Q: The target is a FeoA-like domain protein from Sulfurovum: MLLNELDENTKAVITSINAGRELKSRLYSFGLTKGKEFKVKRYSLNKNVVEIEVDRSLVGLRRGESEKIEVEIIS

The starting binder is a nanobody, numbered sequentially: QVQLQESGGGLVQPGGSLRLSCAASGSDFSAYRFGWYRQDPGKGRELVALITVKGDAIYAGSVKGRFTISRDNAKNTVYLEMSSLKPEDTAVYYCNAHDTKKKRPEDQFWGQGTQVTVSS

Predicted complex (target, then binder):
Amino acid sequence: MLLNELDENTKAVITSINAGRELKSRLYSFGLTKGKEFKVKRYSLNKNVVEIEVDRSLVGLRRGESEKIEVEIIS
Amino acid sequence: QVQLQESGGGLVQPGGSLRLSCAASGSDFSAYRFGWYRQDPGKGRELVALITVKGDAIYAGSVKGRFTISRDNAKNTVYLEMSSLKPEDTAVYYCNAHDTKKKRPEDQFWGQGTQVTVSS
């Protein structure tokens, strides 16, 4: 399933990033790699941005980014 | 509805190896992603390893390079091969399954758990 399909407060793990080199490099700089666990904190009002918690930091992802990240629910 | 039964836990010395098995019954095995979780007393369950429907493996950083998860769709069985075991790996290990067509965390299935104890 895709990251942007998760409900708020869902904990998940990244299984694949289906993005080009530039986007992958940017996501990696935030610590978003295969095997990284995160929690969905909130969506923007129009749901174009999802805020996730990774290693006690908050990261905002646009729909064009979050729809390219495959995940599995862990709790 | 899937039912899961773990086996292969036990007492082992540091540096030792164990193989955990998880037998699944009652549903289409190939439709599920599987995971191994572990739990210390008084703590929540933590993900140890996960294997997707496509067979891609994901590991917690603390076990990467030492543990191997695999699935055998013909035998409806998931394995966790553990090597270079440390006292910190002592826990109850749970097999877990989730139908990838379900989007709710409560649609997960759990085994009863198997104790792994690493002690000199």

How does it sit?

A: Every structure and outcome here is computed, not measured. The binder's R33 forms a salt bridge with target E72, which binder L50 also touches. Binder R33 and Y37 hydrogen-bond to the backbone of target I73 and I74. CDR2 covers target T15, K34 and G35, while CDR3 meets M1, I73 and S75.

Q: Take R33→Y + L50→A + I58→L. Binder R33 and L50 meet target E72, and I58 lies against T15, K34 and G35. Keep it or drop it?

A: Drop it; predicted binding suffers badly, with no reliable placement. Losing the salt bridge may matter, but the edits aren't separated.

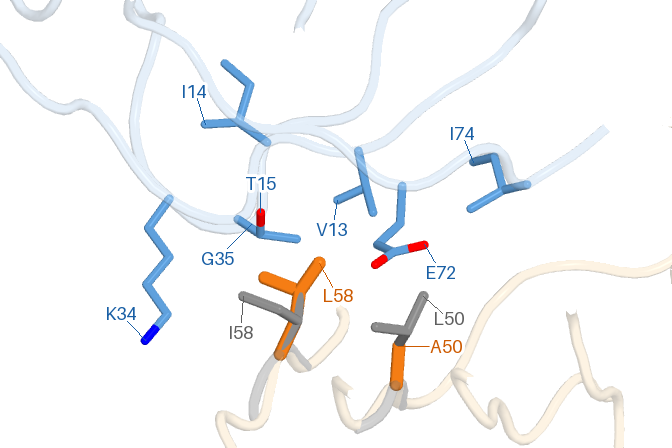
I58→L and L50→A overlaid on the earlier pose near target T15 and E72, with old side chains gray, new ones orange and target residues blue. Here and below, any dashes link polar atoms that lie close in one sampled model; only those that persist from model to model count as bonds in the text.

Q: Does I58→R alone, at that CDR2 contact with target T15, K34 and G35, hold on more tightly?

A: Seemingly not; its modelled grip loosens sharply and its position is uncertain. A long, positive side chain may fit poorly beside target K34.

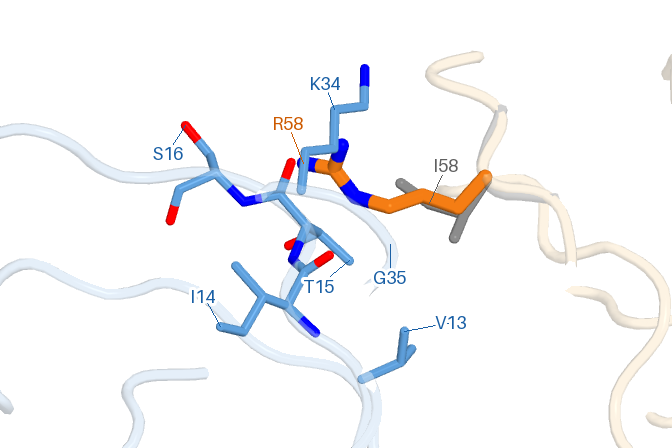
I58→R overlaid on the earlier pose near target T15, K34 and G35.

Q: I58→V + H98→L also replaces a CDR3 histidine resting on target I73. Would it outcompete the starting design?

A: Yes, it is predicted to, becoming the best design so far. V58 keeps isoleucine's contacts and adds target V13, L98 only grazes I73, and binder Y37 now leans on I74. The smaller valine may allow closer seating, though either edit could be responsible.

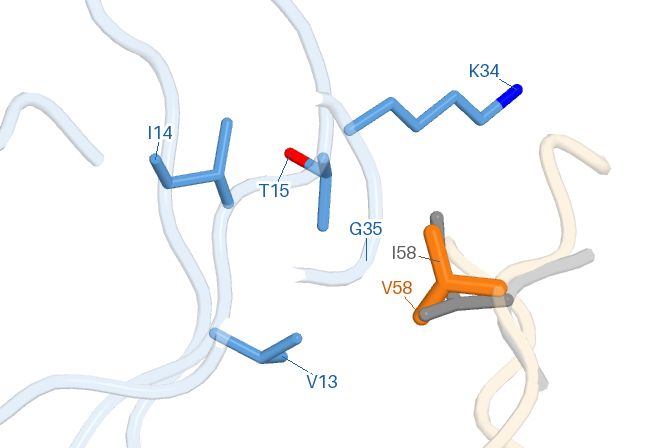
I58→V near target V13, T15, K34 and G35.

Q: Would R33→T + L50→M, replacing both binder contacts with target E72, mature affinity?

A: No, predicted affinity erodes severely, and no convincing complex forms. Threonine cannot make arginine's salt bridge, but methionine may share the blame.

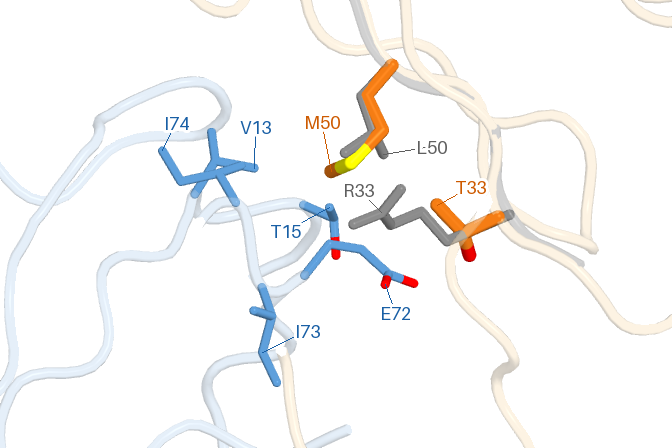
L50→M and R33→T overlaid on the earlier pose near target E72 and I73.

Q: Binder Q108, in CDR3, only brushes target I73, I74 and S75. Should Q108→M go into the affinity-maturation round?

A: Yes; it boosts predicted binding and joins the best design so far. M108 settles against I73 and I74, whose hydrocarbon side chains probably suit methionine better than a polar amide.

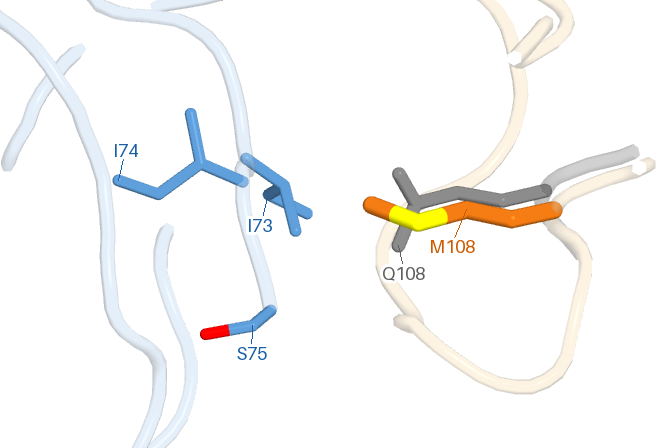
Q108→M near target I73, I74 and S75.

Q: Would you keep or drop L50→Y, where CDR2's leucine touches target E72?

A: Drop it; computed binding falls steeply, without a dependable pose. The ring may crowd the space beside E72.

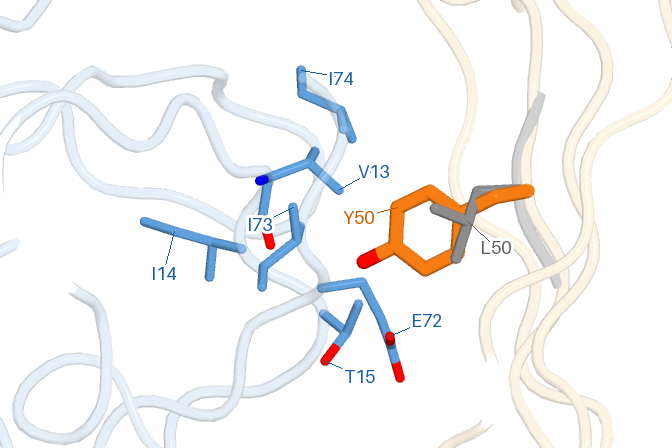
L50→Y overlaid on the earlier pose near target V13, T15 and E72.

Q: In V58→Y + P105→S + M108→Q, binder V58 covers target V13, T15, K34 and G35, P105 meets I73 and S75, and M108 meets I73 and I74. Is the hold tighter?

A: Seemingly not; the predicted grip is far looser. Y58 hydrogen-bonds to T15's backbone but loses V13 and G35, S105 retains only S75, and Q108 makes glancing contact. Binder L50 and T52 lose E72 and T15. A new salt bridge from binder K103 to target E5 apparently cannot offset the lost packing.

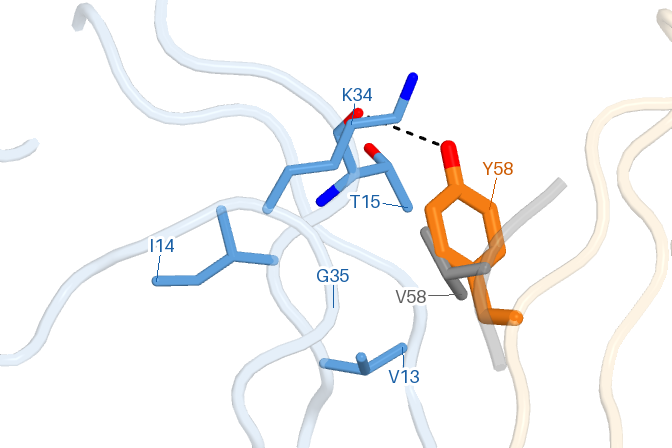
V58→Y near target V13, T15, K34 and G35.

Q: Would L50→S, shrinking the side chain against target E72, outcompete the best design so far?

A: No, it is expected to lose heavily, with no trustworthy placement. Since tyrosine also fares poorly, leucine's size and nonpolar character may both matter.

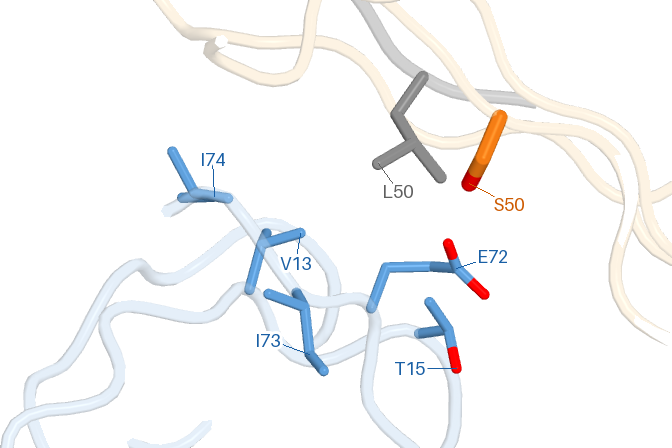
L50→S near target V13, T15 and E72.

Q: Binder L50 touches target E72, T52 touches T15, and K102 skims M1 and I73. Is L50→R + T52→H + K102→L affinity-maturing?

A: No, modelled affinity drops drastically and the docking is unresolved. Arginine could pair with glutamate in principle, but two enlarged CDR2 residues may not fit.

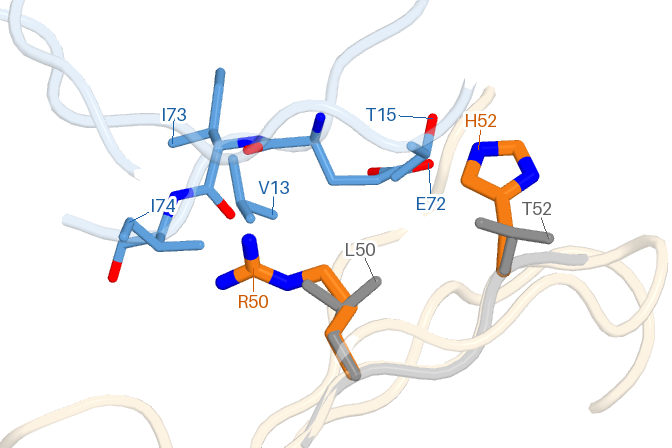
L50→R and T52→H overlaid on the earlier pose near target T15 and E72.

Q: Should D28→I + K103→R + M108→Q go into the round? Binder D28 has no lasting contact, K103 rests on target M1, and M108 on I73 and I74.

A: No; it undermines predicted binding. R103 keeps M1 and adds a salt bridge with target E5, while I28 stays uninvolved. Q108 gives up methionine's packing, the likeliest cost.

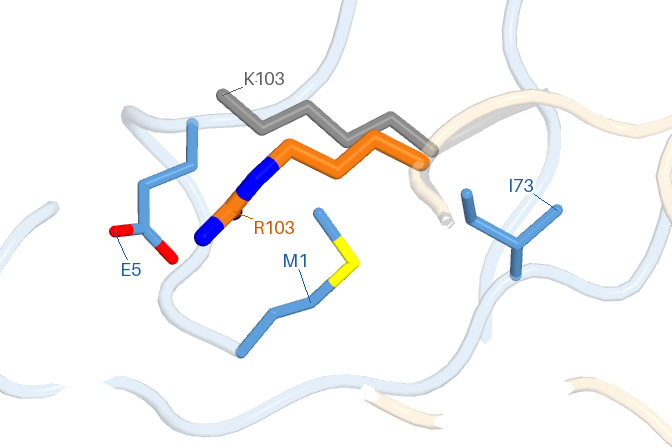
K103→R near target M1 and E5.

Q: T100→S + K103→R pairs a CDR3 position lacking steady contact with the one on target M1. Keep or drop?

A: Either way; predicted binding hardly shifts, so the best design so far stands. S100 stays uninvolved. R103 adds a hydrogen bond to target E5's backbone and a salt bridge with D7, perhaps too exposed to water to count.

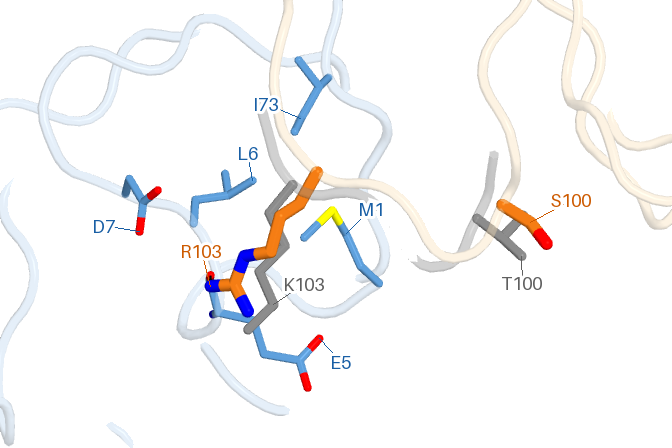
K103→R and T100→S near target M1, E5 and D7.

Q: Does V53→S + K102→S + K103→R hold on more tightly? Binder V53 has no regular partner, K102 grazes target M1 and I73, and K103 touches M1.

A: In the prediction, yes, and all three edits enter the best design so far. The contacts are essentially unchanged and don't explain the gain.

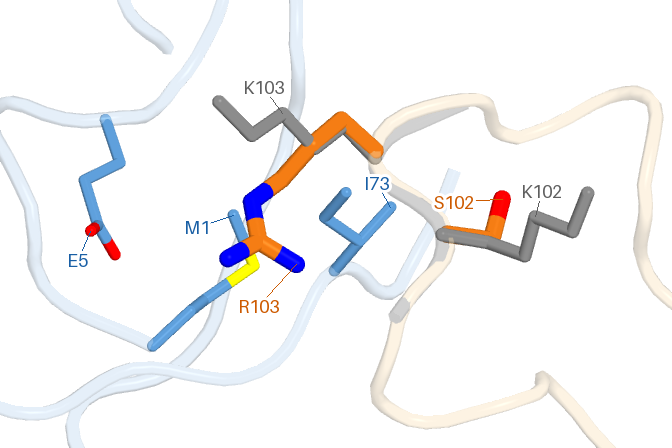
K103→R and K102→S near target M1, E5 and I73.

Q: Binder L50, L98 and R103 now rest on target E72, I73 and M1, respectively. Would L50→F + L98→E + R103→S outcompete that design?

A: No, it would be expected to lose by far, finding no settled position. A ring at 50 or a charge against nonpolar I73 could each interfere.

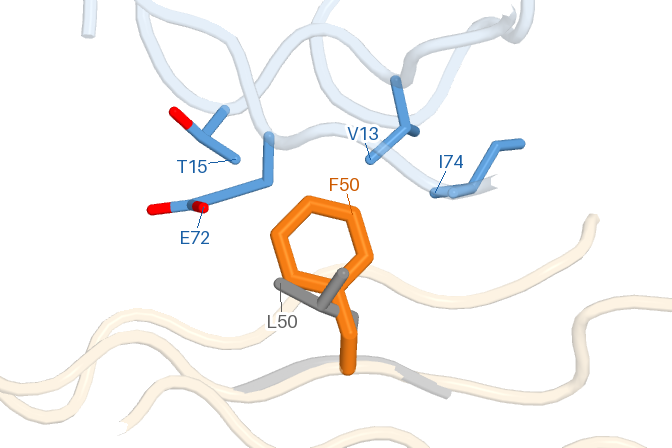
L50→F overlaid on the earlier pose near target T15 and E72.

Q: Would T52→S + S102→L mature affinity? Binder T52 lies against target T15, and S102 brushes M1 and I73.

A: No, computed affinity erodes greatly. S52 loses T15 and just skims E72, L102 has no steady partner, and binder L98 leaves I73, although binder K54 gains a salt bridge with target E70. Threonine's methyl may help seat CDR2, but that edit isn't isolated.

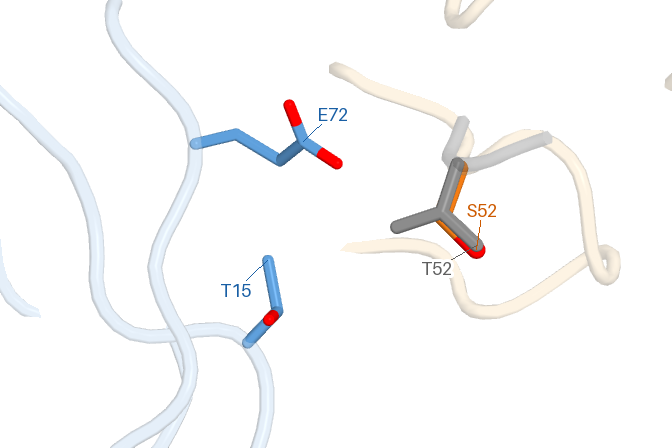
T52→S near target T15 and E72.

Q: Should V58→Y by itself, over target V13, T15, K34 and G35, go into the round?

A: No; it strongly undermines predicted binding. Tyrosine again hydrogen-bonds to T15's backbone but loses V13, and binder T52 shifts from T15 to E72. The ring probably displaces CDR2, outweighing the new bond.

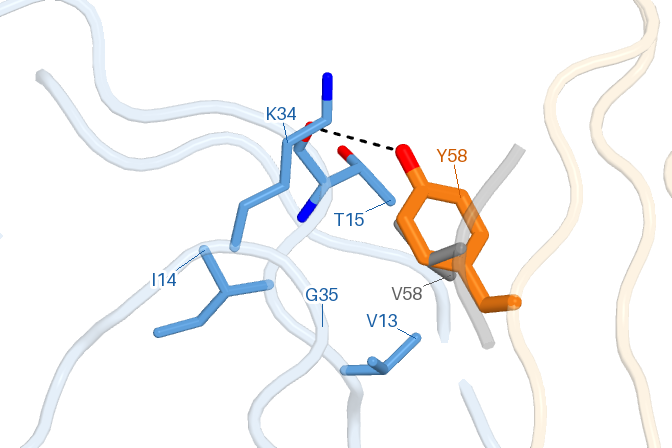
V58→Y near target V13, T15, K34 and G35.

Q: Keep or drop L50→W, at the contact with target E72?

A: Drop it; modelled binding suffers greatly, and no credible arrangement emerges. Tryptophan is probably too bulky for a space that suits leucine.

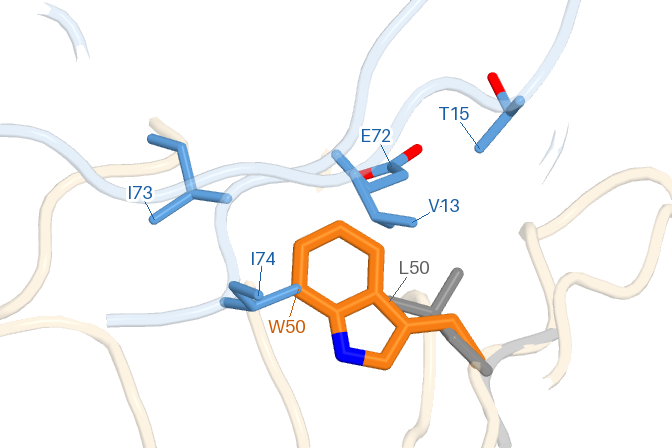
L50→W overlaid on the earlier pose near target V13, T15 and E72.

Q: Does V58→P + Y59→E + R103→D grip more tightly? Binder V58 covers the patch around target T15, Y59 grazes G35, and R103 touches M1.

A: Seemingly not; the predicted grip weakens enormously, leaving the pose in doubt. Proline may distort CDR2, and aspartate may repel target E5 and D7.

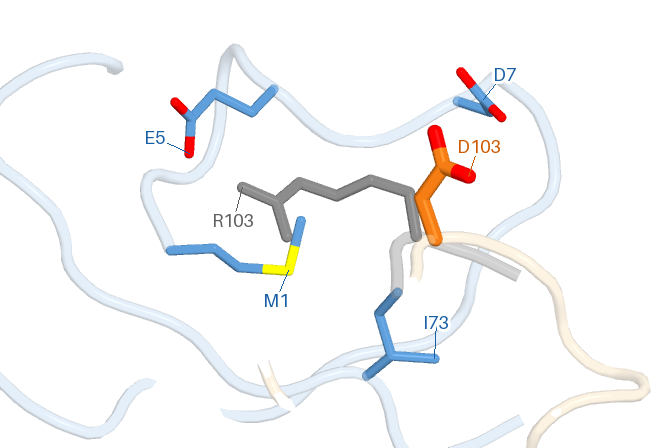
R103→D overlaid on the earlier pose near target M1, E5 and D7.

Q: Which design is best overall?

A: The one carrying V53→S + I58→V + H98→L + K102→S + K103→R + Q108→M. It has a confidently modelled interface and is predicted to bind far better than the start: QVQLQESGGGLVQPGGSLRLSCAASGSDFSAYRFGWYRQDPGKGRELVALITSKGDAVYAGSVKGRFTISRDNAKNTVYLEMSSLKPEDTAVYYCNALDTKSRRPEDMFWGQGTQVTVSS

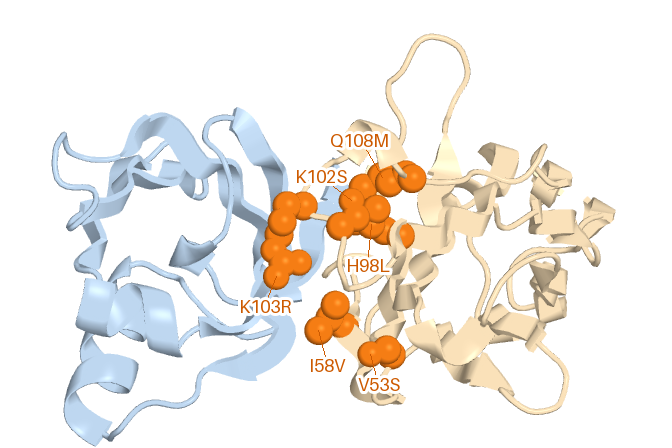
The final complex, target pale blue and binder pale orange, with side chains that differ from the start as orange spheres.

Q: What does this target want from a binder?

A: The predictions favor close, mostly nonpolar packing around a few polar anchors. Binder R33 pairs with target E72 and, with Y37, bonds to the I73–I74 backbone. Binder L47 and a compact V58 cover target V13, with V58 and T52 on T15. L98, P105 and M108 surround target I73, and R103 rests on M1. The clearest single gain is methionine at 108.

They favor keeping leucine at 50, where both serine and large rings are costly, and avoiding arginine or tyrosine at 58. Replacing R33, T52 or P105 looks risky, though those edits appear only in combinations. Extra salt bridges or hydrogen bonds don't appear to repay lost packing.